# Side-chain substitutions in a minibinder against dihydrofolate reductase

The site on this Micrococcales dihydrofolate reductase mixes exposed hydrophobic side chains with acidic, basic and backbone polar groups. A binder must cover the nonpolar surface while replacing the hydrogen bonds that polar groups otherwise make with water. All structures and binding outcomes here come from computation rather than experiment.

Target sequence: MTLGLIWAQAHDHIIGAEGSMPWHVPEDLERFQAITSGATVIMGRSTWESFPERPLPRRRNIVLTRKPGYQAPGAELAADLGEAMRAAGSETVWILGGEAVYAEAIEHAEVLEVTDLDLEVDGDTHAPAIDPEHWVPVARDPDEGWHRSRSSIPYRFTTYRRR

Starting binder sequence: MRKLTYLQKALLAYKRNGDTEEFRYYLKLAKEEMEKDFGREIPEEVFEMAVKRLARNSSEEYIRRKSLQELYFFLLEYIPEYEELKRAKRR

Backbone model:
Amino acid sequence: MTLGLIWAQAHDHIIGAEGSMPWHVPEDLERFQAITSGATVIMGRSTWESFPERPLPRRRNIVLTRKPGYQAPGAELAADLGEAMRAAGSETVWILGGEAVYAEAIEHAEVLEVTDLDLEVDGDTHAPAIDPEHWVPVARDPDEGWHRSRSSIPYRFTTYRRR
Amino acid sequence: MRKLTYLQKALLAYKRNGDTEEFRYYLKLAKEEMEKDFGREIPEEVFEMAVKRLARNSSEEYIRRKSLQELYFFLLEYIPEYEELKRAKRR
């Protein structure tokens, strides 16, 4: 099994504001879909509930919740991350968030796919710290500096692997 | 209070009143904007079907509150499905 985390962050590791991602970077959307399509995705209940249509198509959806009697048509339920990881078995798995799920999952993950946005955002949710003693950047796109989005926001992709 | 994008205006128009002249007006503008943002053409009927699906599946609160990034995410999930259906019909 490959357990990965995938997120985009503004300055100060902001991943959201008021239940939204207050930016527009088309290139990041295309990358997210290219990476996660065909895989298993694990998410918290609030992230699942934020989707207008559920499940996310072309993916196996697993939702973390301990809420008794909760219904998630089209997804599998797991009470915790360990249960979800066991259900995924040998599959490639991507953690989609939210903040608390990222914080727990990073301790078990093998790969991080991180998009940095050169953007200041007044936000309320954060990506977990990426400890350089445990995580090594193994790929950068671009090699140096930034791409400029069609939306004019500078962005770059970094792939980290566990030391 | 943020100004609504053309896509948000199209979605709300459809959600409230269905397939009206107002919907068609904003649908055209939203399509042009998305094509510019992603650097490719999207067949009109495919874009229409994707936008209608997103409107049916979304509350007005969701449409007003979510960013263009989040709304585009679902259009990008729907568009390939409708493109495949269009190709299958042409065979």

The 91-residue binder meets the target mainly through its fifth helix, with additional contacts from helices 2 to 4 and a loop. Each trial modifies the current lead, the best design up to that point.

## Trial 1. P80D

With P80D, predicted binding comes out stronger than for the starting design. Binder Pro80, in helix 5, has no steady contact, and aspartate only grazes target Gln33 and Arg58. The benefit may come from relieving a helical proline or placing negative charge near arginine. Binder Gln69 also gains a hydrogen bond to target Asp28. This variant becomes the current lead.

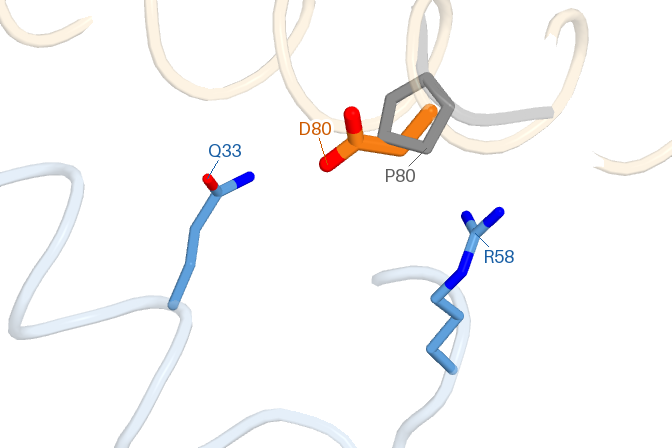
P80D beside target Gln33 and Arg58, with the old side chain gray, the new one orange and target residues blue. The close-ups each come from a single predicted structure, whose polar contacts are dashed; only those that persist from model to model count as bonds in the text.

## Trial 2. Y78F

Versus the current lead, Y78F is predicted to bind about equally well. This helix 5 ring still packs against target Glu53 but loses its hydrogen bond, suggesting that the hydroxyl contributes little. Tyrosine is retained.

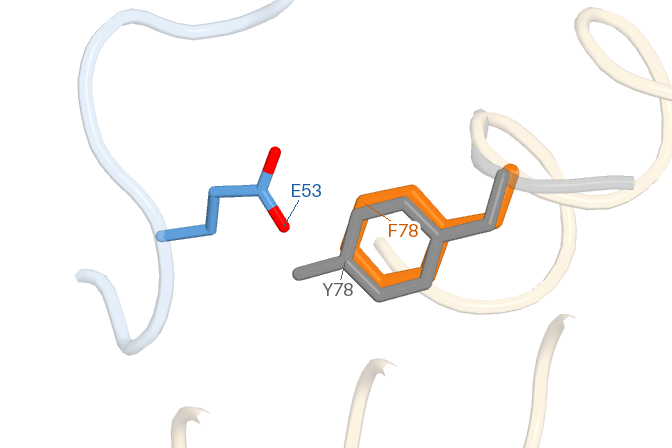
Y78F beside target Glu53.

## Trial 3. Y62E

Relative to the current lead, Y62E greatly weakens the modelled association. Binder Tyr62, in helix 4, rests against target Pro52, which glutamate scarcely reaches. Aromatic rings pair well with proline, and a flexible carboxylate side chain is probably a poor replacement. The lead stands.

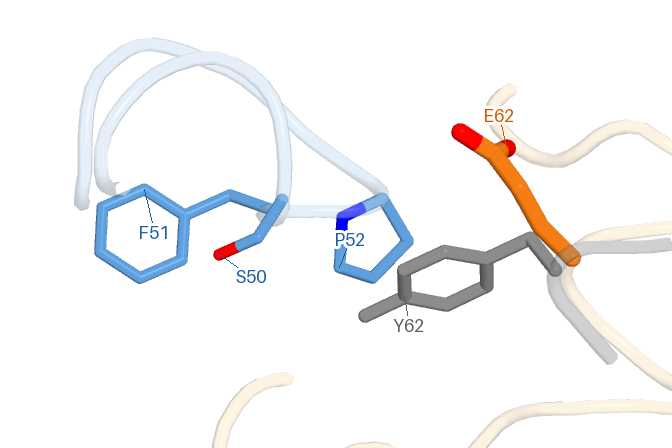
Y62E near target Ser50, Phe51 and Pro52.

## Trial 4. E70A

When E70A is introduced, predicted binding is weakened. Binder Glu70, in helix 5, packs against target Ser20 and Met21 and hydrogen-bonds to Ser20 and the Met21 backbone. Alanine merely brushes Met21, presumably leaving this loop without a polar partner at position 70. The substitution is dropped.

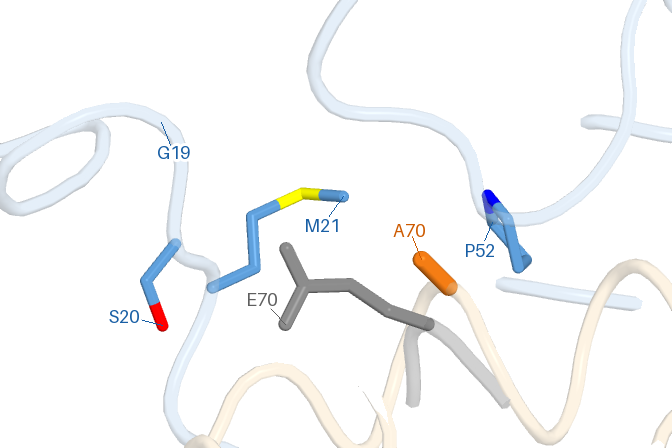
E70A near target Gly19, Ser20, Met21 and Pro52.

## Trial 5. E70Q + D80L

The binder is changed by E70Q + D80L, and the computed result is impaired binding. Binder Gln70 keeps the packing on target Met21 but neither hydrogen bond, while binder Leu80 packs against target Gln33. Both substitutions remove a negative charge, and either could be responsible. Neither is kept.

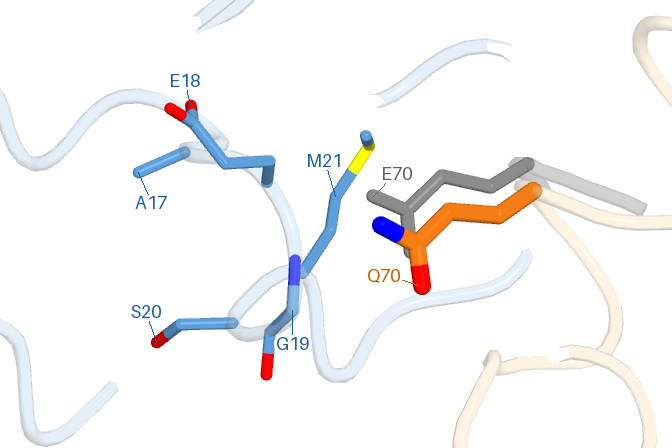
E70Q beside target residues Ala17 to Met21.

## Trial 6. S58L + Q69L

For the S58L + Q69L variant, predicted binding deteriorates sharply. Binder Leu58, in a loop, packs on target Pro52, which serine only skimmed, but binder Leu54 and Asn57 lose contact with that proline. In helix 5, Leu69 remains among the target's nonpolar groups yet forfeits glutamine's hydrogen bonds to target Asp28 and the Val25 backbone. Either disturbance could explain the decline, and the lead stands.

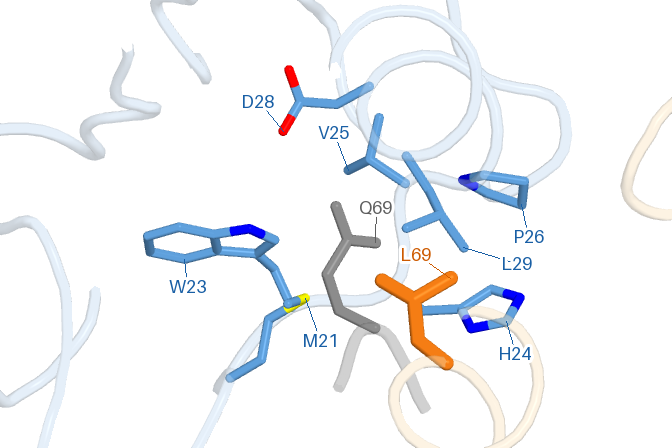
Q69L among target Met21, Trp23 to Pro26, Asp28 and Leu29.

## Trial 7. E77S

With E77S, predicted binding comes out much weaker than for the current lead. Binder Glu77, in helix 5, forms salt bridges with target Arg58 and Arg59, hydrogen-bonds to Gln33 and packs on Pro57. Serine preserves only glancing contacts, probably because it lacks both the charge and the reach to engage the arginines. Glutamate stays.

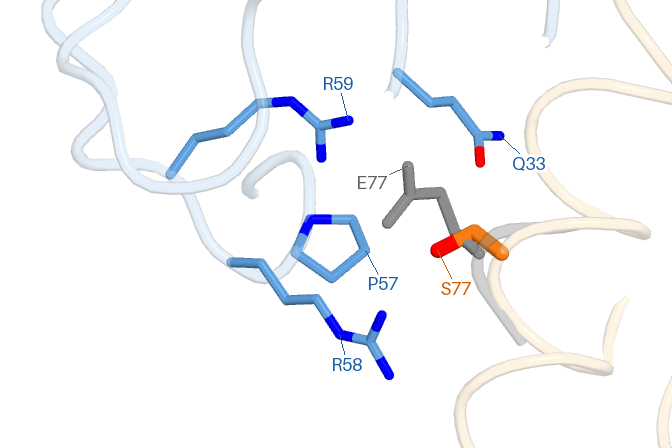
E77S near target Gln33, Pro57, Arg58 and Arg59.

## Trial 8. F74I + L76Y

Versus the current lead, F74I + L76Y is predicted to bind far worse. At binder position 74, isoleucine holds target Phe51 and Pro52 but loses Leu56. At position 76, tyrosine trades target Leu29 for the polar Glu30 and Gln33. Both helix 5 substitutions give up a leucine contact, a plausible cost that cannot be apportioned between them. Both are discarded.

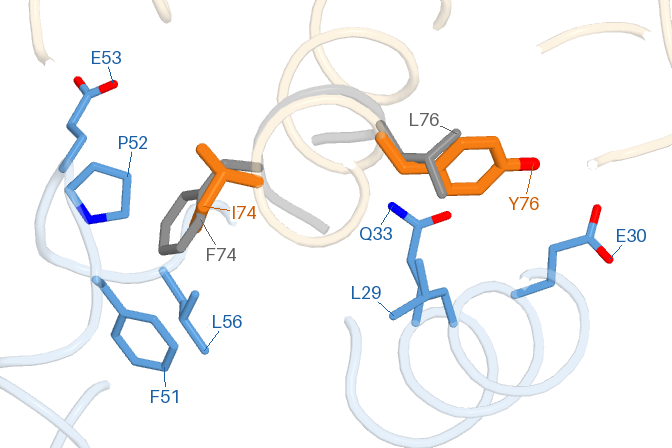
F74I + L76Y with target Leu29, Glu30, Gln33, Phe51, Pro52, Glu53 and Leu56.

## Trial 9. Q69N

Relative to the current lead, Q69N weakens the predicted association. Asparagine preserves the packing on target Trp23, His24 and Leu29 and the hydrogen bond to the Val25 backbone, but loses the bond to Asp28. An amide one methylene shorter apparently fits less well, and glutamine is retained.

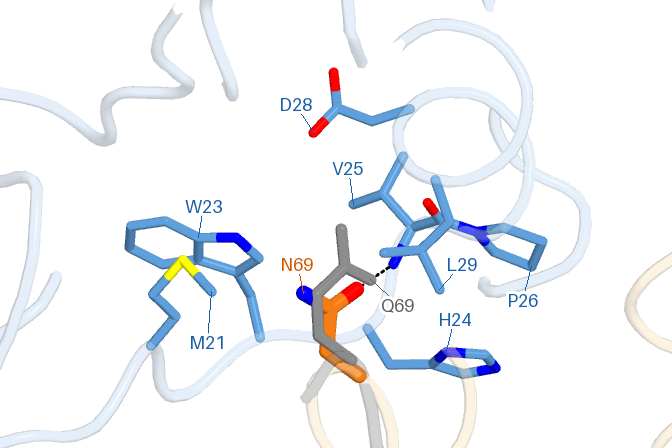
Q69N near target Trp23, His24, Val25, Asp28 and Leu29.

## Trial 10. D37F + E70D

When D37F + E70D is introduced, predicted binding is improved. In binder helix 2, Phe37 gives up aspartate's hydrogen bond to target His24 and packs on His24 and Ser151. Binder Asp70 keeps both hydrogen bonds to the target loop, and binder Ser67 gains one to target Ser20. The shorter acid may seat this loop better, although the two effects are not separated. The pair enters the current lead despite losing the bond from binder Gln69 to target Asp28.

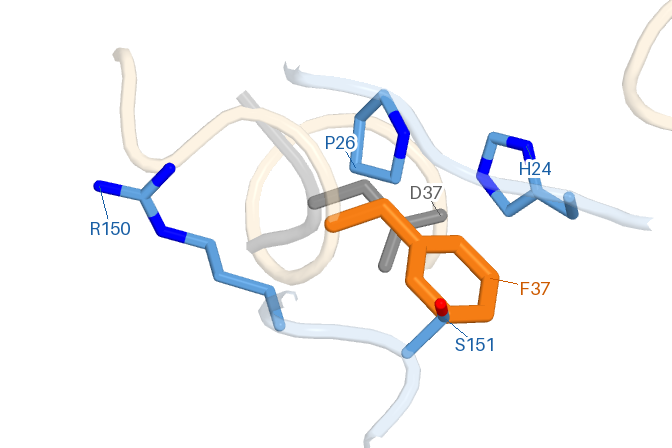
D37F near target His24, Pro26, Arg150 and Ser151.

## Trial 11. F37D + P43D

The binder is changed by F37D + P43D, and the computed result is enhanced binding. Restored binder Asp37 again hydrogen-bonds to target His24, so phenylalanine is evidently not required there. Binder position 43, in a loop, makes no steady target contact as either proline or aspartate, so contacts do not explain any part it plays. Both substitutions are carried forward.

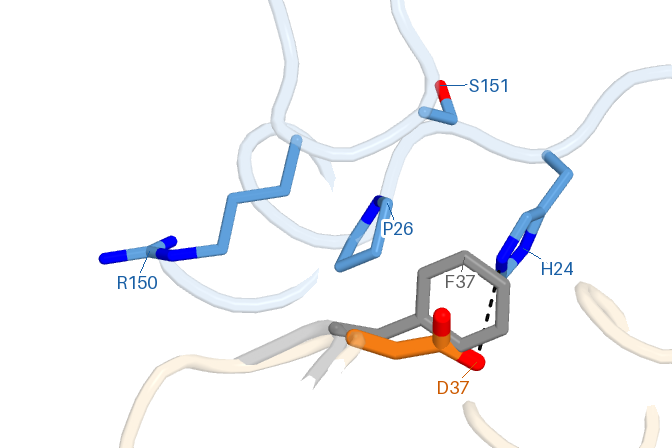
F37D near target His24, Pro26, Arg150 and Ser151.

## Trial 12. Q69R + E77A

For the Q69R + E77A variant, predicted binding deteriorates greatly. Binder Arg69 loses target His24 and Val25, although its backbone hydrogen-bonds to that of Trp23. Binder Ala77 packs on target Pro57 but abandons Gln33 and both salt bridges. The latter loss echoes E77S, though arginine may add its own penalty. The lead stands.

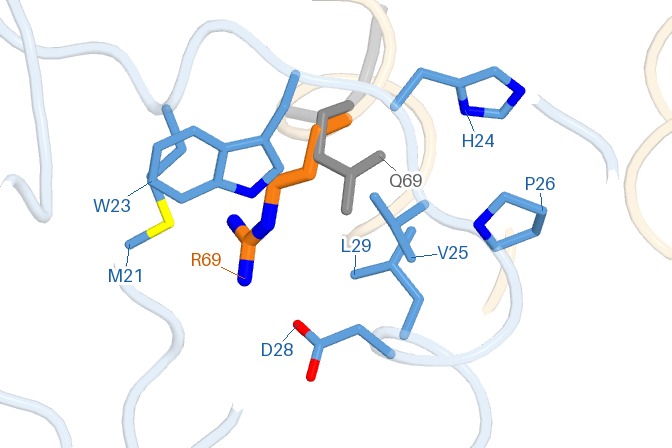
Q69R near target Met21, Trp23, His24, Val25 and Leu29.

## Trial 13. D70Y

With D70Y, predicted binding comes out far weaker than for the current lead. Tyrosine packs against target Met21, Ser50 and Phe51 but loses the hydrogen bonds to Ser20 and the Met21 backbone. Together with the other variants here, this suggests that a carboxylate matters more than added bulk. Aspartate stays.

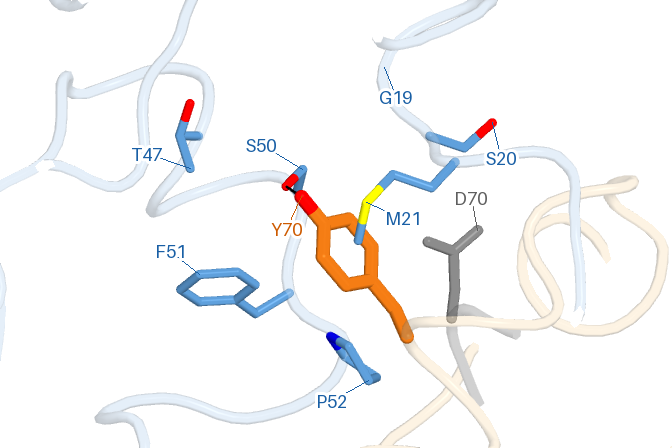
D70Y near target Ser20, Met21, Ser50 and Phe51.

## Trial 14. Q69R + F73G

Versus the current lead, Q69R + F73G is predicted to bind worse. Binder Arg69 again lacks the hydrogen bond to the target Val25 backbone. Binder Phe73, in helix 5, covers target Leu29, Phe32 and Leu56, a patch that glycine leaves largely vacant. Glycine may also loosen the helix, but neither substitution is tested alone. Neither is kept.

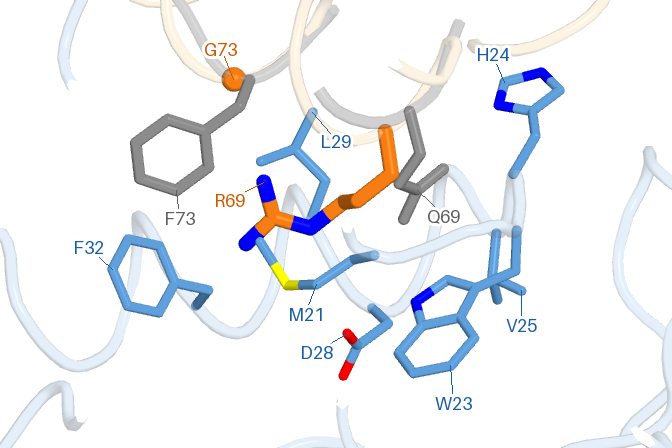
Q69R + F73G near target Met21, Trp23, Val25, Leu29 and Phe32.

## Trial 15. F38Y + L76Y

Relative to the current lead, F38Y + L76Y strongly weakens the modelled association. Binder Tyr38, in helix 2, packs on target Pro26 and Glu30 as phenylalanine does. Binder Tyr76 again loses target Leu29 and picks up Gln33. Its presence in two poorly scoring pairs casts suspicion on L76Y without isolating it. The lead is unchanged.

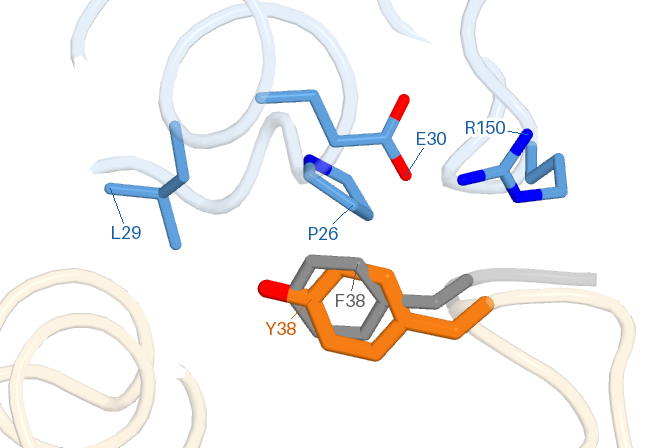
F38Y near target Pro26, Leu29, Glu30 and Arg150.

## Trial 16. F38L + F73H

When F38L + F73H is introduced, predicted binding is weakened. Binder Leu38 only grazes target Pro26 and Glu30, while binder His73 keeps target Leu29 and Phe32 but loses Leu56. Reduced nonpolar coverage at either position could account for this, and both phenylalanines are retained.

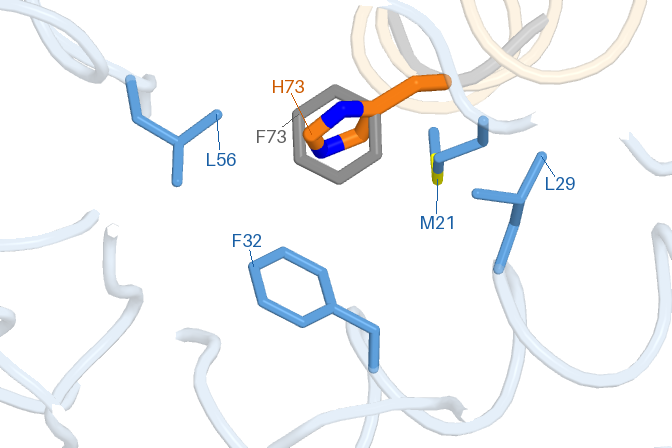
F73H near target Met21, Leu29, Phe32 and Leu56.

## Trial 17. Y78D

The binder is changed by Y78D, with essentially no net effect on computed binding. Aspartate places a like charge near target Glu53, and binder Arg53 loses its salt bridge to that residue. New contacts from binder Leu54 to Glu53 may compensate. As with Y78F, the position appears tolerant, and the lead stands.

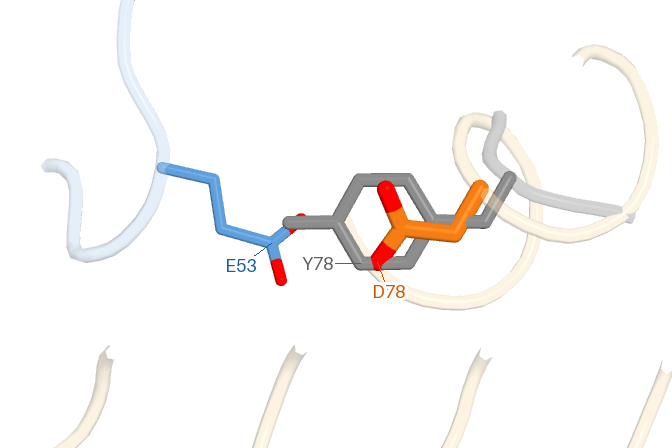
Y78D beside target Glu53.

## Trial 18. K66M + S67K

For the K66M + S67K variant, predicted binding deteriorates markedly. In the loop before helix 5, binder Lys66 and Ser67 hydrogen-bond to the backbone of target Gly19 and Met21, respectively. Their replacements make only marginal contact, suggesting that one or both bonds help position the binder. The pair is discarded.

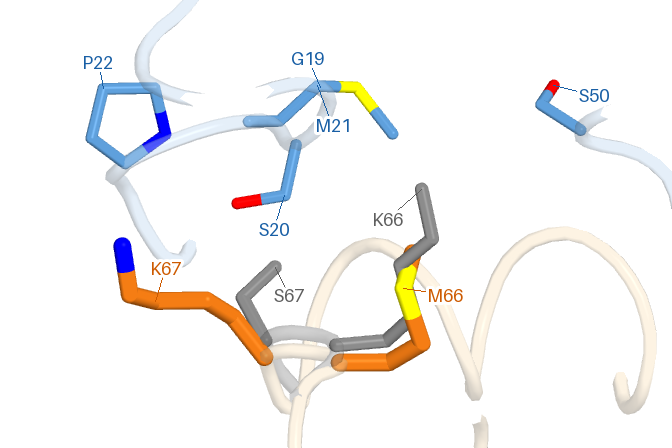
K66M + S67K near target Gly19 to Pro22 and Ser50.

## The final design and what the target favors

The best design is the trial 11 variant, which carries P43D, E70D and P80D. Its interface is modelled with confidence, and its predicted binding is far stronger than that of the starting design.

Final binder sequence: MRKLTYLQKALLAYKRNGDTEEFRYYLKLAKEEMEKDFGREIDEEVFEMAVKRLARNSSEEYIRRKSLQDLYFFLLEYIDEYEELKRAKRR

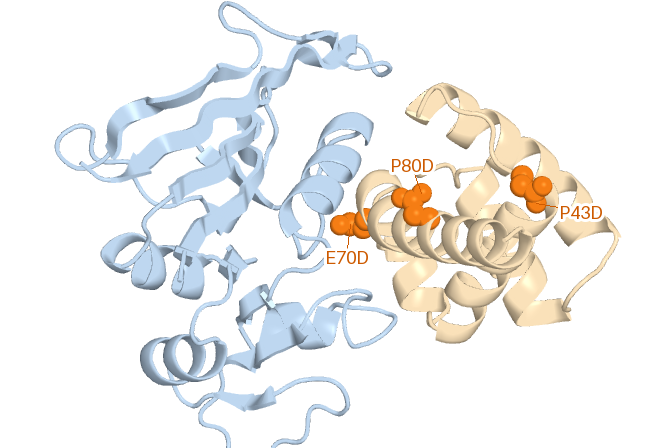
The final complex, with the target pale blue, the binder pale orange and side chains that differ from the start as orange spheres.

The predictions favor a nonpolar center bordered by well-placed polar groups. Single substitutions support an aromatic ring at binder position 62 against target Pro52, glutamine at 69 beside target Trp23 to Leu29, a carboxylate at 70 for target Ser20 and Met21, and glutamate at 77 for target Arg58 and Arg59. Aspartate is preferred to proline at binder position 80, whereas 78 tolerates both changes tried.

Paired substitutions, less decisively, support keeping binder Phe38, Phe73, Phe74 and Leu76 over target Pro26, Leu29, Phe32, Phe51 and Leu56, with binder Lys66 and Ser67 bonding to the target's loop backbone. The changes to avoid are those that trade the hydrogen bonds at binder positions 66, 67, 69 and 70 for bulk, remove the acid at 70 or 77, or uncover the target's hydrophobic patches.